# Varying a nanobody against an archaeal ArsR family regulator

The nanobody in this study covers a mostly helical surface of its target, an ArsR family transcriptional regulator from Archaea. Tryptophan, leucine, valine and isoleucine side chains form a nonpolar patch there, accompanied by charged residues and accessible backbone where a helix runs into a loop.

Target sequence: MVRLSNNTINLLKEDILSILYENSGRGMFTKEIARELRRDKEFTLQLLLEMKNVGWVDEVIGKNSRGIRKRWKISRELFEIWNKK

Starting nanobody: QVQLVESGGGLVQPGGSLRLSCAASGFNVGYYPTTWVRQAPGKGPEWIAVIVLFGATDRTDSTKGRFTISRDNAKNTLYLQMTSLKPEDTALYYCAKNSNIRSPPDYRGPGTQVTVSS

The predicted pose of the binder on its target:
Amino acid sequence: MVRLSNNTINLLKEDILSILYENSGRGMFTKEIARELRRDKEFTLQLLLEMKNVGWVDEVIGKNSRGIRKRWKISRELFEIWNKK
Amino acid sequence: QVQLVESGGGLVQPGGSLRLSCAASGFNVGYYPTTWVRQAPGKGPEWIAVIVLFGATDRTDSTKGRFTISRDNAKNTLYLQMTSLKPEDTALYYCAKNSNIRSPPDYRGPGTQVTVSS
């Protein structure tokens, strides 16, 4: 596996935030984010977990007829800073 | 080893300007929340500003827009640009790093003294 540069990783995380910002109301599943990034789901999940650990994104847990569903959203803290102008 | 080392403080006349630097090592300054904090003699610490992922910033209203946080990812360095300095800005200024935006800072530097006096 080719190791990605820190610059490439940061660009992907920026893309994740842009995607989540555009979908801030409903949040997004990992597979939806991965599709937008054109990256595999497990790699996308790794990036999301790193971002969650620092508090940039959160998993929101919901339940439906098919079981527990997890969506990703920008954290409230980051969203508030991002929207200050 | 996480380390933060501030510089650029000193004696300045009222109305003057200073740029403080915070050289970071052991972590990527571009990825973690990093802040400037000041502490005047006999007072508790006062949060000044934070810079987060991709350059978004927030700052205290108490400095009335006179202080601007920024960073240079290539140098792994955080800055505080101070203008229109007043005697009440006299304090020890230090930078700090959070491992999580919701937690208190887990590392800080020793600080750099800023003294505003005629």

All structures and outcomes described here are computed predictions, and none comes from an experiment.

In the starting complex, binder Y31 and P33 in CDR1, V52 and L53 in CDR2, and I101 in CDR3 gather around target W56. Binder N100 and I101 hydrogen-bond to the target backbone, while binder D58 and R102 form salt bridges. Each trial mutates the parent sequence, meaning the best design so far, and is judged against it.

## Trial 1: Y31F

Following Y31F, the complex is predicted to be far more stable. The binder's tyrosine lies against target K13, V54 and W56 and hydrogen-bonds to the backbone of target E50 and M51. Phenylalanine replaces those bonds with packing against the same residues and keeps its own backbone bond to target W56. Nearby, binder N28 gains a hydrogen bond to target N10.

Burying a hydroxyl means stripping away its water, and the bonds it makes here may not repay that cost. Y31F enters the parent sequence.

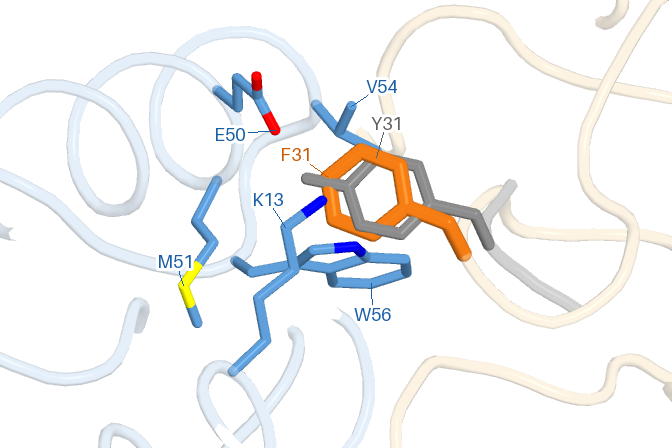
Y31F, with the old side chain in gray, the new one in orange, and target K13, E50, M51, V54 and W56 in blue. Only one of the repeated predictions is pictured each time, with dashes for its possible hydrogen bonds; the text goes by what most predictions agree on, which may be fewer bonds.

## Trial 2: F54M

Applied to the parent sequence, F54M is predicted to be roughly binding-neutral. Binder F54 rests on target E14 and W82, and methionine keeps those contacts while also reaching target L17. A flexible nonpolar chain apparently serves about as well as a ring. The parent keeps F54.

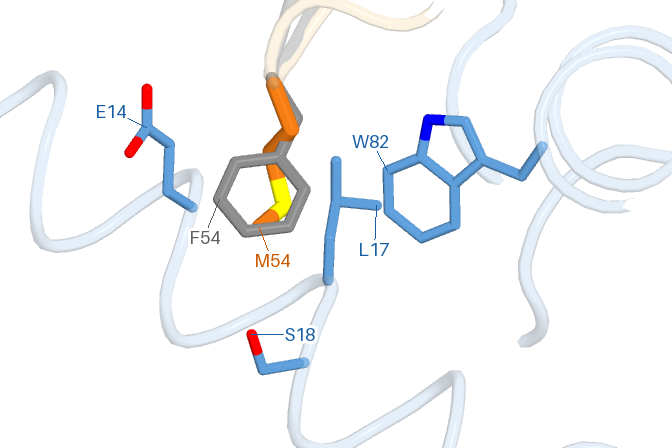
F54M beside target E14, L17, S18 and W82.

## Trial 3: N28D/L53I

The predicted effect of N28D/L53I on binding is an improvement. Binder D28 only grazes target N10, to which asparagine was hydrogen-bonded. Binder I53 retains leucine's contacts with target L17 and W56 and adds target L78.

Isoleucine branches closer to the backbone and may fit this nonpolar patch better, but neither mutation is tested alone, so neither can take the credit. Both are carried forward.

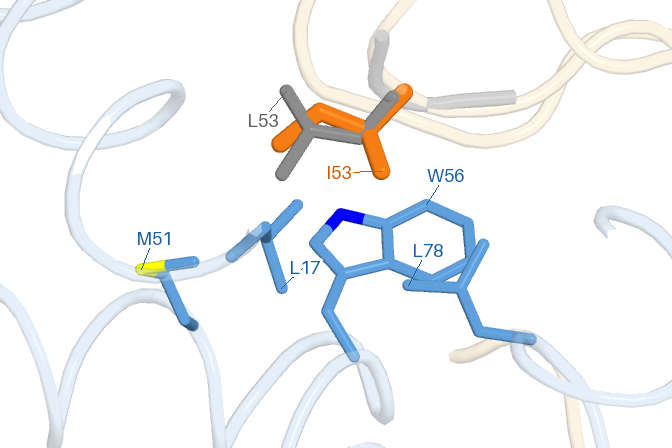
L53I among target L17, M51, W56 and L78.

## Trial 4: S99M

With S99M, the modelled complex is less stable. Binder S99 in CDR3 only brushes target N53 and V54, and the longer methionine does no more. The contacts do not explain the loss, and serine stays.

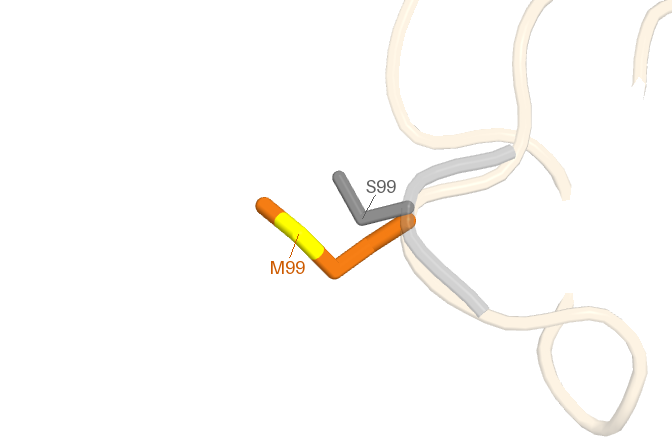
S99M, with no target residue close enough to be drawn.

## Trial 5: N100M

In the parent sequence, N100M is predicted to strongly disfavor binding. Binder N100 hydrogen-bonds to the backbone of target N53 and leans on target V54. The variant cannot be placed reliably on the target, so its contacts are unknown. Methionine has no side-chain hydrogen-bond donor, which suggests that the lost amide matters. N100 is retained.

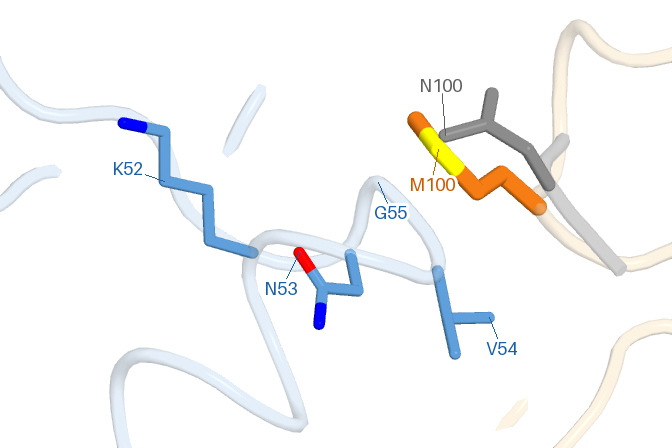
N100M laid onto the earlier design's pose, near target K52, N53, V54 and G55.

## Trial 6: D58E/I101N

The computed effect of D58E/I101N is a large reduction in binding. In the parent, binder D58 forms a salt bridge with target K84. Binder I101 pairs backbone to backbone with target V54 and covers target G55, W56 and E77.

The variant yields no trustworthy arrangement of the complex. Glutamate keeps the charge on a longer chain, while asparagine puts a polar group where isoleucine met a tryptophan. Either could be responsible, and neither is kept.

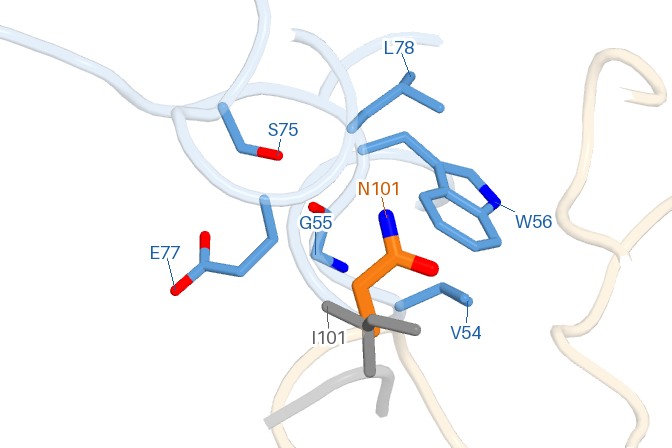
I101N laid onto the earlier design's pose, near target V54, G55, W56 and E77.

## Trial 7: F31Y

After F31Y, the complex is predicted to be far less stable. The restored tyrosine keeps the contacts with target K13, V54 and W56 but gives up the packing against target E50 and M51, and its hydroxyl finds no partner on the target. Binder P33 also loses touch with target V54. This fits a site that prefers a nonpolar ring tip, and F31 stays.

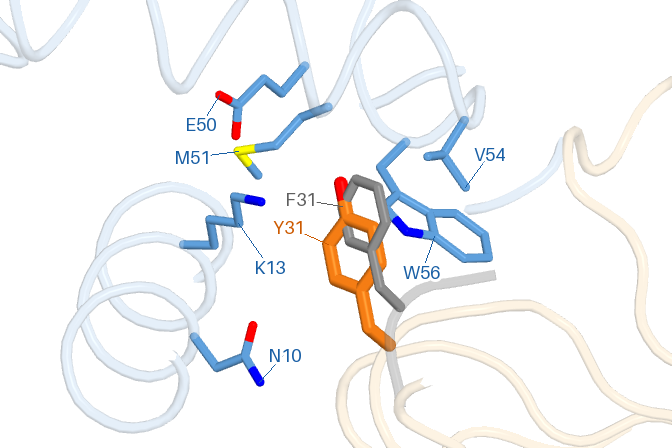
F31Y beside target K13, E50, M51, V54 and W56.

## Trial 8: V52L

Introduced into the parent sequence, V52L is expected to disfavor binding heavily. Binder V52 nestles against target W56, L78 and I81, whereas the leucine variant has no dependable placement. Both side chains are nonpolar, so size or shape is the likely problem: leucine may crowd a space that valine already fills. V52 remains.

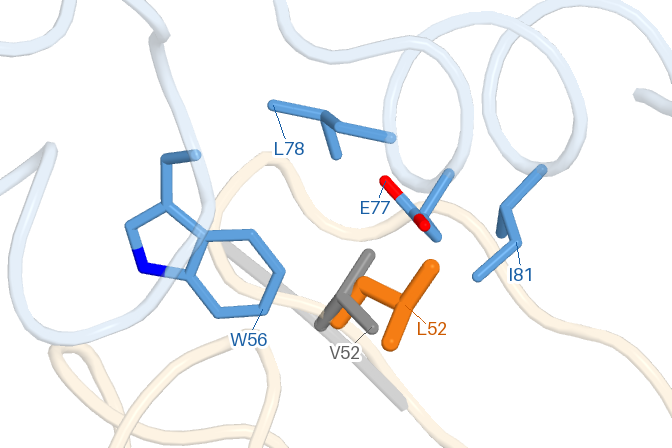
V52L laid onto the earlier design's pose, near target W56, E77, L78 and I81.

## Trial 9: A56L

Judged against the parent sequence, A56L improves predicted binding. Binder A56 in CDR2 touches target I81, while leucine lies against target W82 instead. Its longer reach plausibly lets it bury part of the broad tryptophan ring. A56L joins the parent sequence.

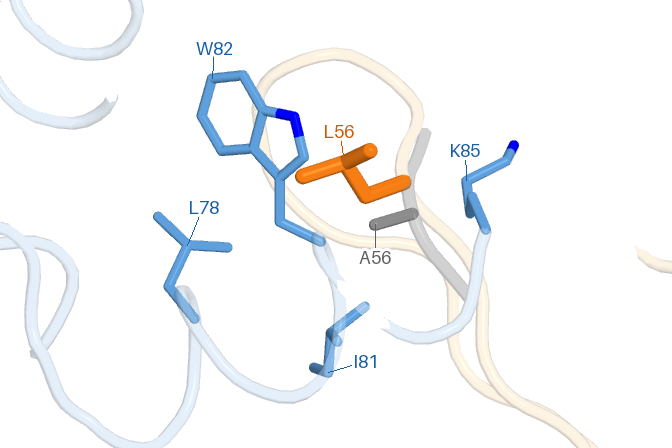
A56L beside target L78, I81, W82 and K85.

## Trial 10: L56V

Following L56V, the computed complex is less stable. Binder L56 contacts target W82, and valine contacts both target I81 and W82. Touching more residues therefore need not mean a better fit, and the shorter valine may cover the tryptophan less well. Leucine is kept.

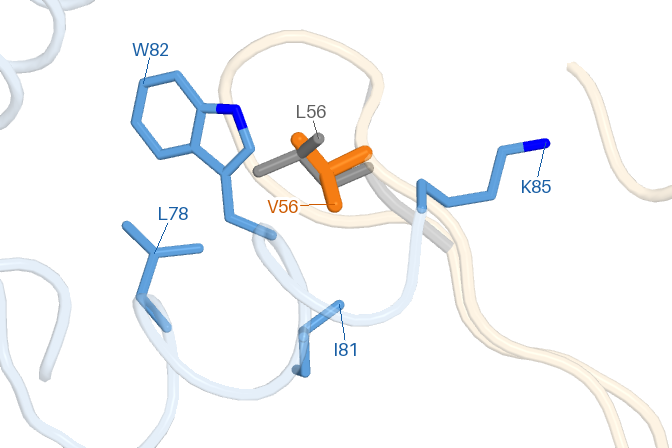
L56V beside target L78, I81, W82 and K85.

## Trial 11: P33F/F54Q

Applied to the parent sequence, P33F/F54Q strongly disfavors predicted binding. Binder P33 sits on target V54 and W56, and its replacement shifts to target W56 and L78. Binder F54 spans target E14, L17, S18 and W82, but glutamine makes no lasting contact. Binder I53 also loses target L78.

The new ring at binder position 33 may displace its neighbor, although this trial cannot separate that from the change at position 54. The pair is dropped.

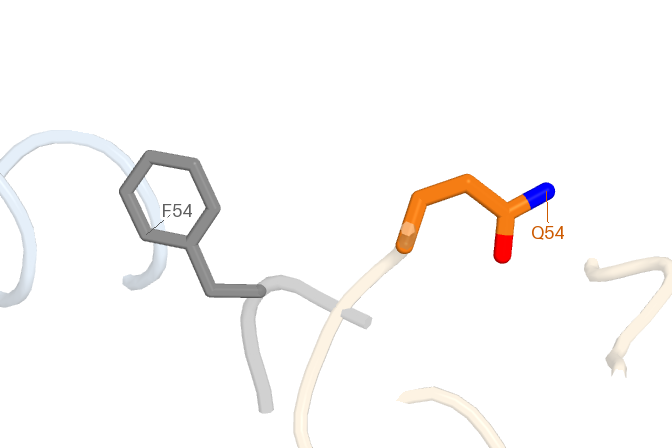
F54Q, with the old binder laid onto the new pose and no target residue close enough to be drawn.

## Trial 12: Y32S/D58G

The modelled effect of Y32S/D58G on binding is a steep reduction. Binder Y32 rests against target V54, whereas serine only skims target W56. Glycine at binder position 58 loses both the packing and the salt bridge with target K84. An aromatic contact and a charge pair vanish together, so their shares of the loss are unknown. The parent is unchanged.

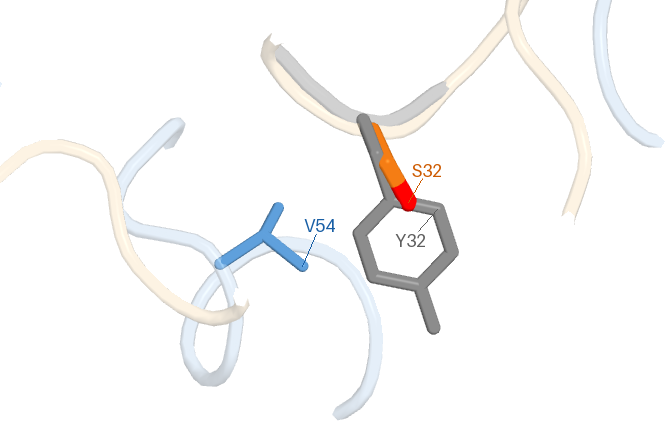
Y32S beside target V54.

## Trial 13: V29F/S103R

With V29F/S103R, the complex is predicted to be about equally stable. Neither binder position holds a contact with the target before or after mutation, so the added bulk and charge probably lie outside the interface. Neither mutation is adopted.

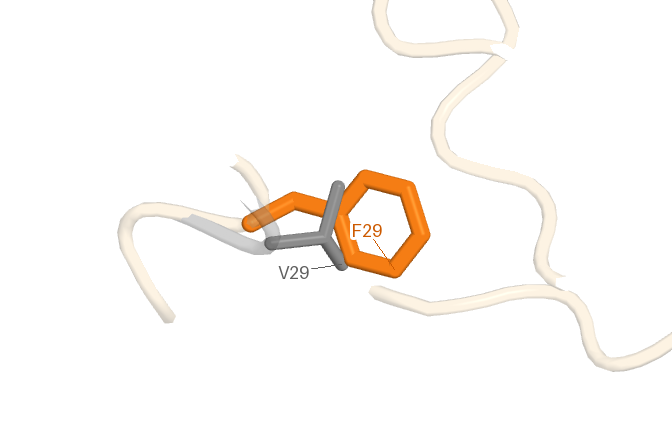
V29F, with no target residue near enough to be shown.

## Trial 14: Y32V

Made in the parent sequence, Y32V is predicted to disfavor binding. The binder's tyrosine reaches target V54, but valine, like serine earlier, makes only glancing contact with target W56. This single mutation suggests that the ring's reach is useful and that a small nonpolar group cannot replace it. Y32 stays.

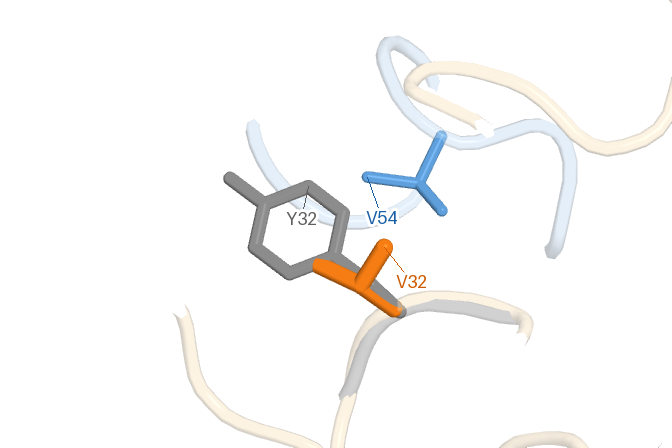
Y32V beside target V54.

## Trial 15: P33T/L56I

The expected effect of P33T/L56I is a large drop in binding. Threonine at binder position 33 loses proline's contact with target V54 and scarcely meets target W56. Binder I56 touches target I81 as well as W82, while binder V52 loses target I81.

Isoleucine repeats the contact pattern of valine at this position, and both branch near the backbone, so it may share the blame with the loss of proline. Neither mutation is carried forward.

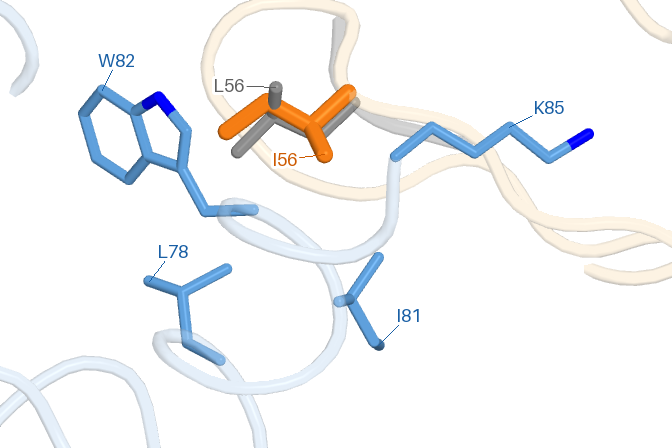
L56I beside target L78, I81, W82 and K85.

## Trial 16: F54G

Following F54G, the modelled complex is about as stable as before. Binder F54 lies across target E14, L17, S18 and W82, while glycine hardly reaches target E14. The contacts do not explain why so much packing is dispensable.

Together with F54M, this marks a tolerant position and points suspicion toward P33F in trial 11, though glutamine is never tested alone. The parent retains F54.

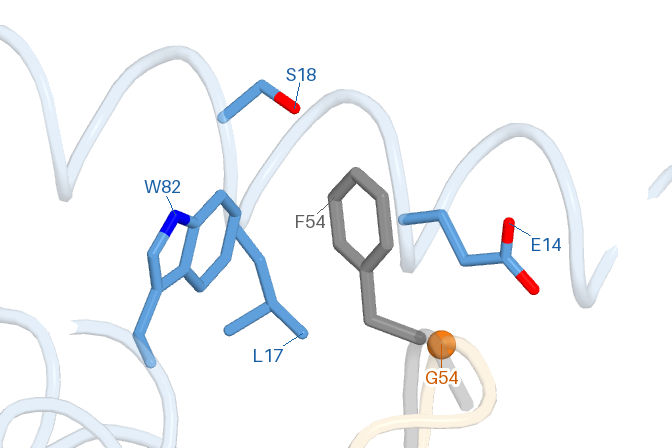
F54G beside target E14, L17, S18 and W82.

## Trial 17: F31Y

Applied to a parent sequence that now carries L56, F31Y disfavors predicted binding, though less severely than in trial 7. Tyrosine preserves the contacts with target K13, V54 and W56, and this time hydrogen-bonds to the backbone of target E50. It again loses the packing against target E50 and M51, for which the bond apparently does not compensate. F31 is kept.

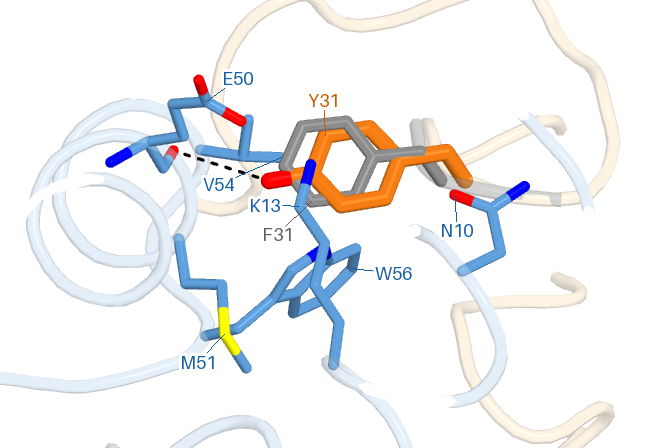
F31Y among target N10, K13, E50, M51, V54 and W56.

## The resulting design: N28D/Y31F/L53I/A56L

The best design of the series is the one from trial 9, which is predicted to bind far better than the start. Its interface is modelled with confidence, and in this complex binder D28 does hydrogen-bond to target N10.

Final nanobody: QVQLVESGGGLVQPGGSLRLSCAASGFDVGFYPTTWVRQAPGKGPEWIAVIVIFGLTDRTDSTKGRFTISRDNAKNTLYLQMTSLKPEDTALYYCAKNSNIRSPPDYRGPGTQVTVSS

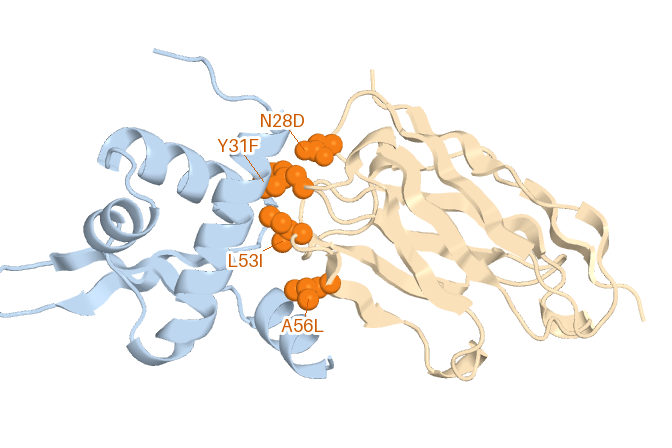
The whole final complex, with the target in pale blue, the binder in pale orange and the side chains that differ from the start as orange spheres.

## What this target wants from a binder

The predictions favor closely fitted nonpolar side chains around target V54 and W56. The clearest preference is for phenylalanine over tyrosine at binder position 31, even when tyrosine can form a hydrogen bond. Single mutations also support tyrosine at binder position 32, compact valine at 52, and leucine at 56 reaching target W82. Binder P33, I101 and the D28/I53 pair belong to the favored design, but their evidence comes only from combined mutations.

Among polar contacts, the predictions favor keeping binder N100 against the backbone of target N53. The best design also keeps salt bridges from binder D58 to target K84, and from binder R102 to target D58 and E77, although binder D58 is never mutated alone and R102 is never varied.

The changes to avoid in the binder, as modelled, are a hydroxyl on the ring at 31, small side chains at 32, extra length at 52, a shorter chain at 56, methionine at 99 or 100, and probably replacement of the proline at 33. Binder position 54 accepts methionine or glycine, and the paired change at 29 and 103 makes little predicted difference.